A single tryptophan, the only one in its chain, marked one end of the binding site on an IDEAL domain-containing protein from Pontibacillus. From there the site ran across hydrophobic side chains and along a helix rich in acidic residues and tyrosines. The binder was a helical minibinder of 90 residues.

Target sequence: MESTFLVTKSFKHKVDCFCSSKHHTNTIPFQRGDRIELTEDIKNVEPLGWYVRIVVNESYQVYVHIDDLEQFHDQNLICSEMDLELEYNYYSYKVNASLDHKDQERFMYYVQKLEDVNYVLTKTLAKTSS

Starting binder sequence: MSRFARASDFENEELPEAFIEFAEEFLEEAIREVRRSGRADEERVFRLLLEIVQRFRREGGVESVDKVYAVKKGAERLFFLSQLFALRAR

Predicted starting complex, target first:
Amino acid sequence: MESTFLVTKSFKHKVDCFCSSKHHTNTIPFQRGDRIELTEDIKNVEPLGWYVRIVVNESYQVYVHIDDLEQFHDQNLICSEMDLELEYNYYSYKVNASLDHKDQERFMYYVQKLEDVNYVLTKTLAKTSS
Amino acid sequence: MSRFARASDFENEELPEAFIEFAEEFLEEAIREVRRSGRADEERVFRLLLEIVQRFRREGGVESVDKVYAVKKGAERLFFLSQLFALRAR
């Protein structure tokens, strides 16, 4: 099951508080290039519905409503890692095709797209010993 | 789910074929996952999409990569929604 997503556009999200004391609104910033892991930890919170625990940048966890996750995806705020790797491959092809056809306008467009995808894919994968 | 090889691992002349093969591998993995969970209607949809990609691959030509890309974008969205619905069924 696809579980790794990347933030493609920075945004802020108000997280629900389940504490018994009072409704609290905490706002979490999601920065472009942040890495989100969807876990299998889910819970139903009546009357609000289903929440999924996500792990952000391997550093903190938060519950997010399933409808909000769907909205993030629909608004192109998050994208699966696998889909972004396919985007990288596609834009690499379009860059080369633009060079072959001497189409400078398309070349500049697809180079920018390729650089954007590469940034998002690699921001949190900062050099590690491997 | 297996990671795909990055495009930088291939020579330029291999990129169109590699992209189409990666799209096929995505669809094959989606089929395996939905079959494991018994979602036959979703499996049939992904199998249809795979057949469409394979037809575009055989047809070739300038547009085949763009057509496969469009199918892949739709398939990824469908699979994402499928995963969210499966979570609620638990």

All structures and outcomes described here were computed, and none came from an experiment. Each candidate was made from the best design so far, called the reference, and compared with it.

## Candidate 1: Asp66Ser

The Asp66Ser variant was predicted to bind less strongly. In the binder's third helix, Asp66 had formed a hydrogen bond to target Tyr90 and a salt bridge with target Lys94. Serine is shorter and uncharged, so it could not be expected to do both jobs, although no reliable pose emerged to confirm this.

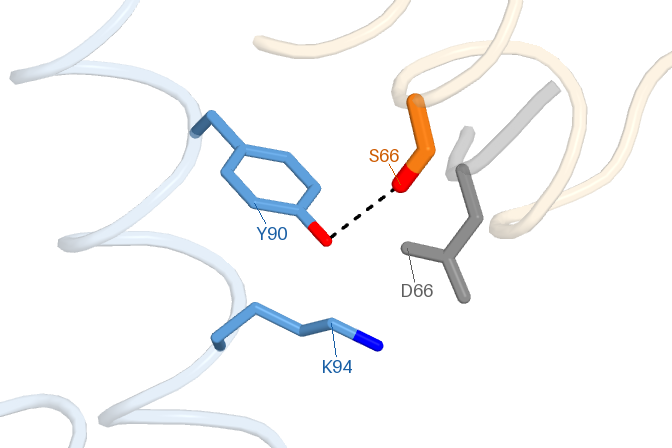
Asp66Ser beside target Tyr90 and Lys94, with the old side chain gray, the new one orange and the target's residues blue. Only one of the repeated predictions is pictured each time, with dashes for its possible hydrogen bonds; the text counts only contacts that most of the models share.

## Candidate 2: Tyr69Gln

Predicted engagement of the target by the Tyr69Gln variant waned. One turn further along the helix, binder Tyr69 had lain against target Glu87 and Tyr90 and hydrogen-bonded to Glu87. Glutamine can donate hydrogen bonds but lacks a broad ring for packing, a possible explanation that the uncertain pose left untested.

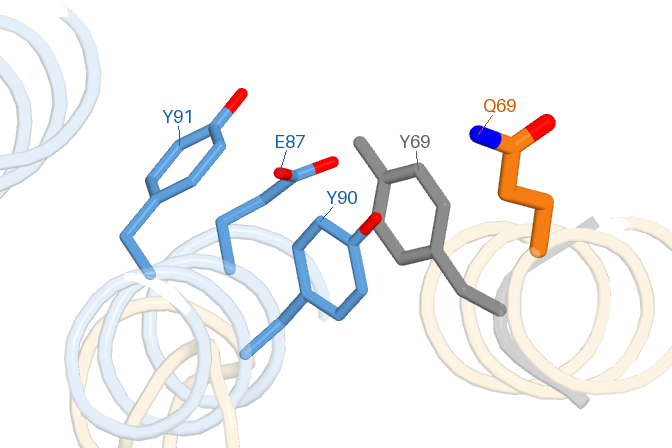
Tyr69Gln laid onto the earlier design's pose, with target Glu87, Tyr90 and Tyr91.

## Candidate 3: Glu11Thr + Val62Glu

Glu11Thr + Val62Glu seemed to help predicted binding greatly, and the pair entered the reference. Binder position 11, in a loop, had no lasting target contact either way. In the third helix, Val62 had only grazed target Tyr93, whereas the longer, polar glutamate hydrogen-bonded to target His101. The binder's opening loop also gained backbone hydrogen bonds to target Asn89. The His101 bond was a plausible contributor, but neither mutation was tested alone.

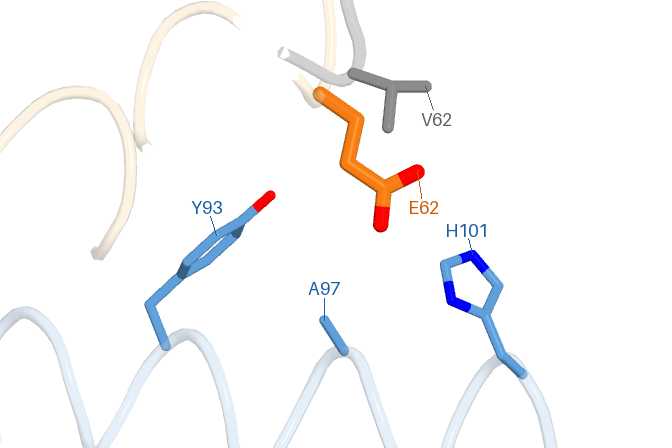
Val62Glu with target Tyr93, Ala97 and His101.

## Candidate 4: Glu76Ser

The prediction placed Glu76Ser above the reference, and it was carried forward. Binder Glu76, in the third helix, had held its negative charge close to target Asp83 and Glu87. Serine removed that charge and hydrogen-bonded to Asp83. Exchanging repulsion for a bond apparently outweighed the loss of a few contacts in the binder's opening loop.

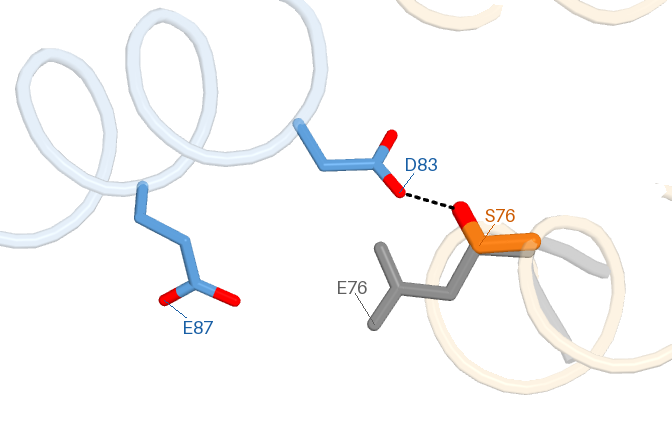
Glu76Ser with target Asp83 and Glu87.

## Candidate 5: Ser76Pro

For Ser76Pro, the computed change in binding was a large decrease. Proline has no hydroxyl to offer target Asp83, and within a helix it also breaks backbone hydrogen bonding. Either could have mattered, but the complex could not be modelled with confidence.

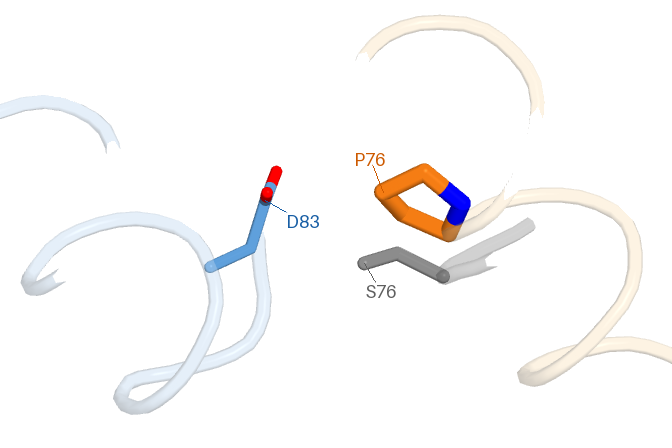
Ser76Pro with target Asp83.

## Candidate 6: Leu81Ile

As a result of Leu81Ile, predicted affinity held roughly steady, and the reference was kept. Both isomers rested against target Glu70 from the binder's third helix, and binder Phe80 now touched Glu70 too. The position seemed indifferent to where the side chain branched.

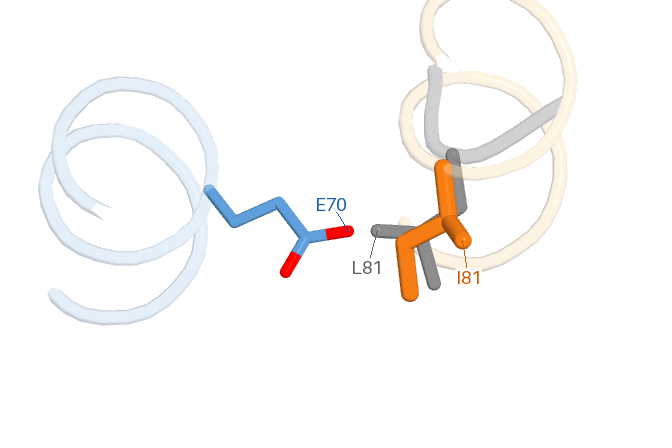
Leu81Ile with target Glu70.

## Candidate 7: Arg3Lys + Tyr69Phe

The Arg3Lys + Tyr69Phe variant was expected to bind less strongly. Neither basic residue at binder loop position 3 held on to the target. Phe69 preserved the packing against target Glu87 and Tyr90 but, lacking a hydroxyl, lost the hydrogen bond to Glu87. Binder Phe79 and Gln83 also stopped packing against target Glu2. The hydroxyl was a reasonable suspect, though the paired mutations prevented a firm assignment.

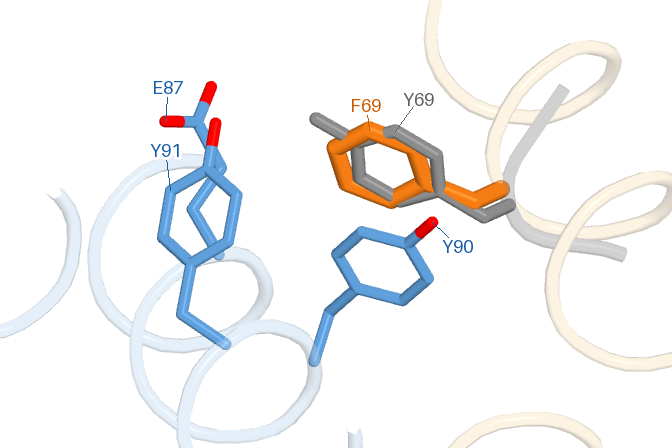
Tyr69Phe with target Glu87, Tyr90 and Tyr91.

## Candidate 8: Phe4His + Arg88Ile

Modelled engagement of the target by the Phe4His + Arg88Ile variant persisted essentially unchanged, so neither mutation was adopted. Binder loop residue Phe4 had no stable contact, and histidine only brushed target Glu85. Late in the third helix, isoleucine packed against target Trp50 and Ile66 as arginine had. This suggested that Arg88 served mainly through its hydrocarbon stem.

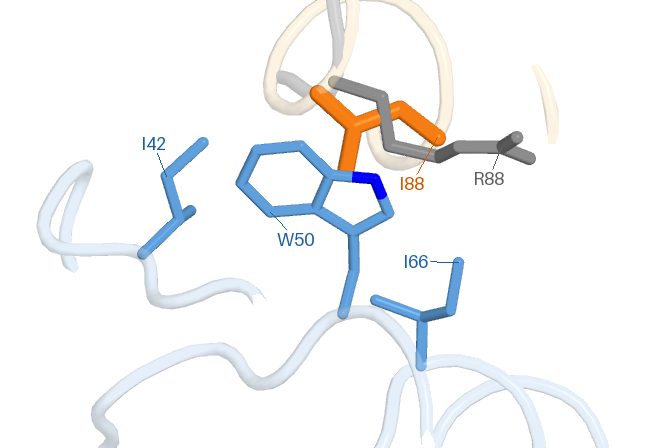
Arg88Ile with target Ile42, Trp50 and Ile66.

## Candidate 9: Phe80Trp

The Phe80Trp change seemed to hurt predicted binding severely. From the third helix, binder Phe80 had nestled among target Phe5, Leu69 and His73. Tryptophan kept these partners and reached target Leu38, while binder Arg88 gained salt bridges with target Asp67 and Glu70. However, binder Phe79 and Gln83 lost their hold on target Glu2, including a hydrogen bond to its backbone. The larger ring may have displaced its neighbours, a reminder that added contacts need not mean a better fit.

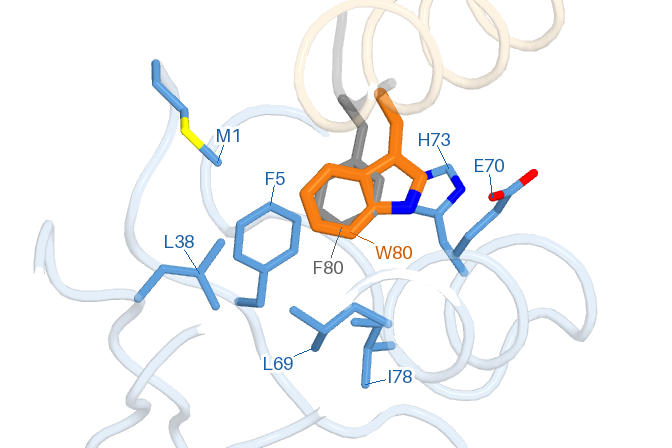
Phe80Trp with nearby target residues, including Phe5, Leu38, Leu69 and His73.

## Candidate 10: Asn12Gln + Phe19Leu

The prediction placed Asn12Gln + Phe19Leu about level with the reference, which stayed in place. Both positions lay in the binder's first helix. Gln12 retained asparagine's contacts with target Asn96 and added packing and a backbone hydrogen bond at target Tyr93. Leu19 covered target Leu86, Asn89 and Tyr90 just as phenylalanine had. An aromatic ring appeared dispensable there, unless one mutation masked the other's effect.

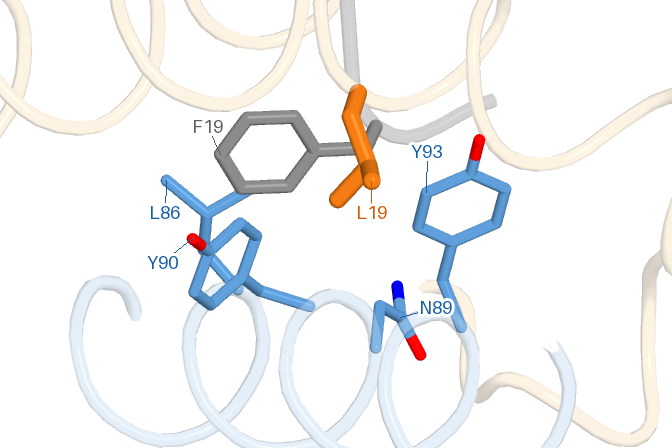
Phe19Leu with target Leu86, Asn89, Tyr90 and Tyr93.

## Candidate 11: Tyr69Trp + Lys72Asn

For Tyr69Trp + Lys72Asn, the computed change in binding was a decrease. Binder Trp69 still lay against target Glu87 and Tyr90, but without the hydrogen bond to Glu87. A turn away, binder Lys72 had formed a salt bridge with target Asp83 and packed against target Leu86, both of which the short, neutral asparagine scarcely reached. Either loss could have contributed.

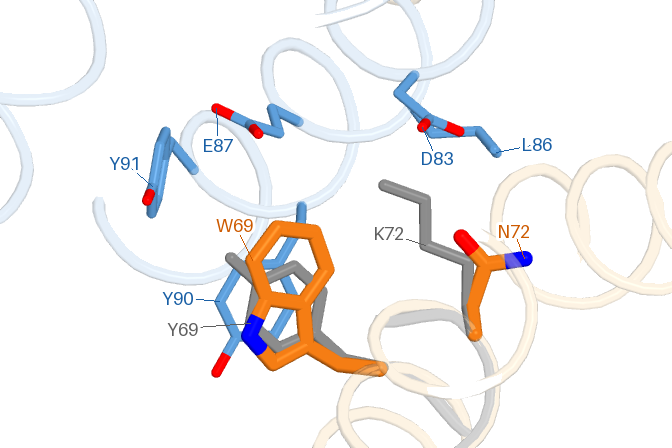
Tyr69Trp + Lys72Asn with target Asp83, Leu86, Glu87, Tyr90 and Tyr91.

## Candidate 12: Arg3Phe + Tyr69Trp

As a result of Arg3Phe + Tyr69Trp, predicted affinity decreased. Binder Phe3 made only glancing contact with target Met82, where arginine had made no steady contact. Trp69 again preserved packing and lost the bond to target Glu87, this time with binder Lys72 intact. Every candidate that replaced Tyr69 had fallen behind, suggesting that both its ring and its hydroxyl were useful.

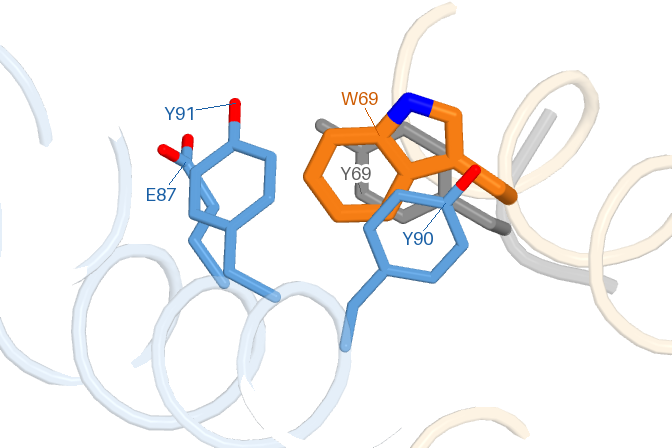
Tyr69Trp with target Glu87, Tyr90 and Tyr91.

## Candidate 13: Phe80Glu

The Phe80Glu variant was predicted to bind far less strongly, and it yielded no trustworthy pose. Glutamate would have put a charge where the binder's ring had met target Phe5, Leu69 and His73, and shedding water from a carboxylate is costly in such nonpolar surroundings. Together with Phe80Trp, this implied that both size and hydrophobicity mattered.

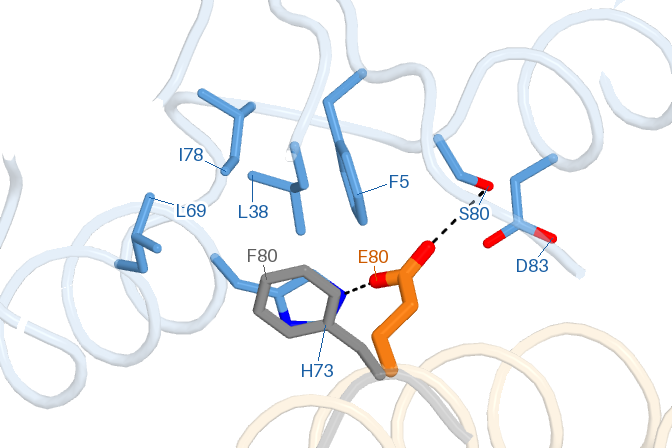
Phe80Glu with nearby target residues, including Phe5, Leu69, His73 and Asp83.

## Candidate 14: Pro16Ala

Predicted engagement of the target by the Pro16Ala variant intensified, making it the new reference. Both residues packed against target Tyr93 from the binder's first helix, so the direct contact did not explain the gain. Nearby, binder Ala7 gained packing against target Ser92 and a backbone hydrogen bond to target Asn96, while binder Asn12 gave up its own bond to Asn96 and met Tyr93. Alanine suits helices better than proline and may have let this segment settle differently.

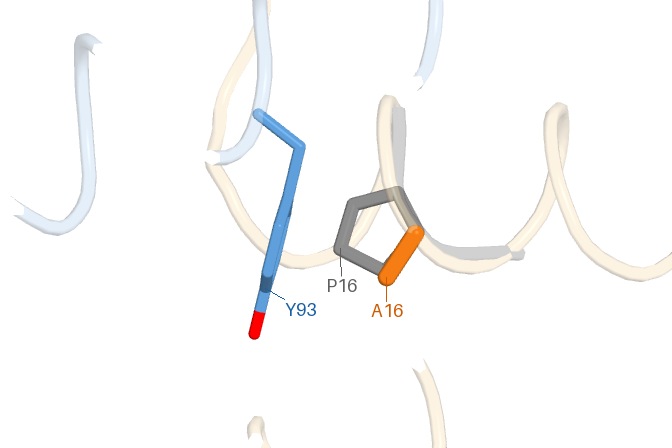
Pro16Ala with target Tyr93.

## Candidate 15: Asn12Thr

The Asn12Thr change seemed to do little to predicted binding and was not retained. Binder Asn12 now hydrogen-bonded to target Asp100 and packed against target Tyr93 and Asn96. Threonine kept the bond and the Tyr93 contact, exchanging Asn96 for target Ala97. Either small polar side chain apparently sufficed.

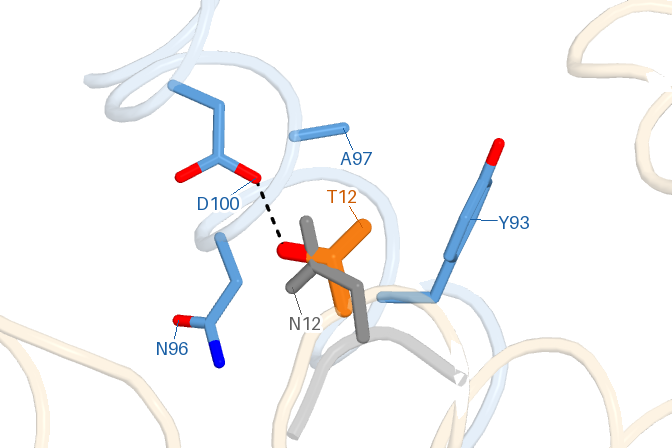
Asn12Thr with target Tyr93, Asn96, Ala97 and Asp100.

## Candidate 16: Ala5Val

The prediction placed Ala5Val roughly level with the reference, which was kept. In the binder's opening loop, alanine had no persistent contact, and valine merely skimmed target Val95, Leu99 and Phe107. Binder Ser8 gained a backbone hydrogen bond to target Asn96, while binder Tyr69 lost its bond to target Glu87. That bond alone, therefore, did not always decide the outcome.

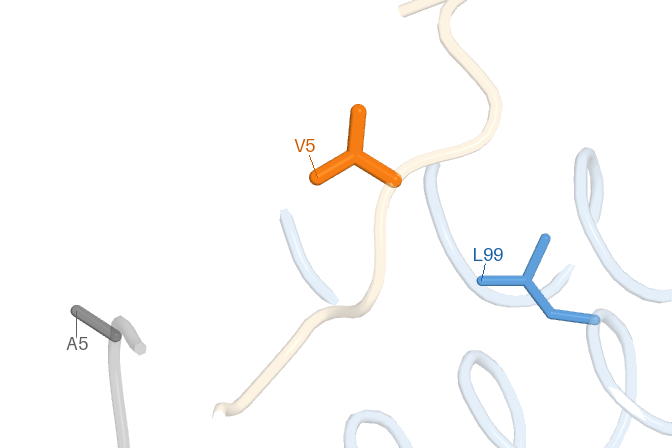
Ala5Val near target Leu99, with the old binder laid onto the new pose.

## The resulting design

The best design was candidate 14, carrying Glu11Thr + Pro16Ala + Val62Glu + Glu76Ser. It was predicted to bind far better than the starting design, with a confidently modelled interface.

Final binder sequence: MSRFARASDFTNEELAEAFIEFAEEFLEEAIREVRRSGRADEERVFRLLLEIVQRFRREGGEESVDKVYAVKKGASRLFFLSQLFALRAR

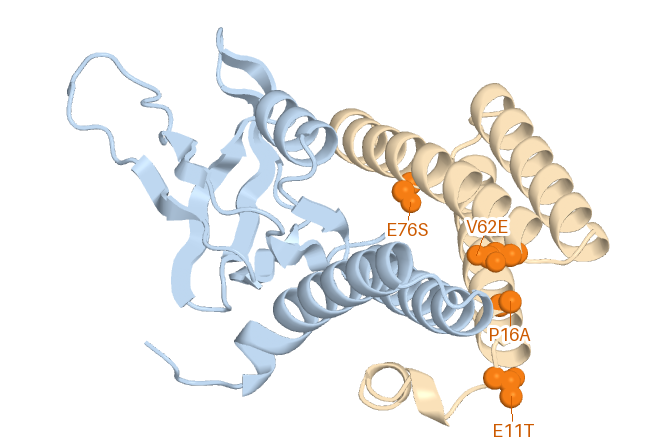
The whole final complex, with the target pale blue, the binder pale orange and side chains that differ from the start as orange spheres.

The predictions favored a binder whose third helix matched the target's changing chemistry. Binder position 80 called for phenylalanine against target Phe5, Leu69 and His73, and position 69 for tyrosine against target Glu87 and Tyr90. Acidic binder residues suited the region around target Lys94: Asp66 and Glu62 both paired with it in the final model, and Glu62 also reached target His101. Facing target Asp83, the preference reversed, toward neutral Ser76 and positive Lys72, although the lysine was never changed alone.

In the binder's first helix, the predictions preferred alanine to proline at position 16 and accepted several polar residues at 12. Binder positions 19, 81 and 88 tolerated alternative side chains that preserved nonpolar packing, while substitutions at loop positions 3 to 5 brought no evident gain. The changes to avoid were a bulkier or charged residue at binder position 80, an acid or proline at 76, shortening Asp66 to serine, and replacing Tyr69.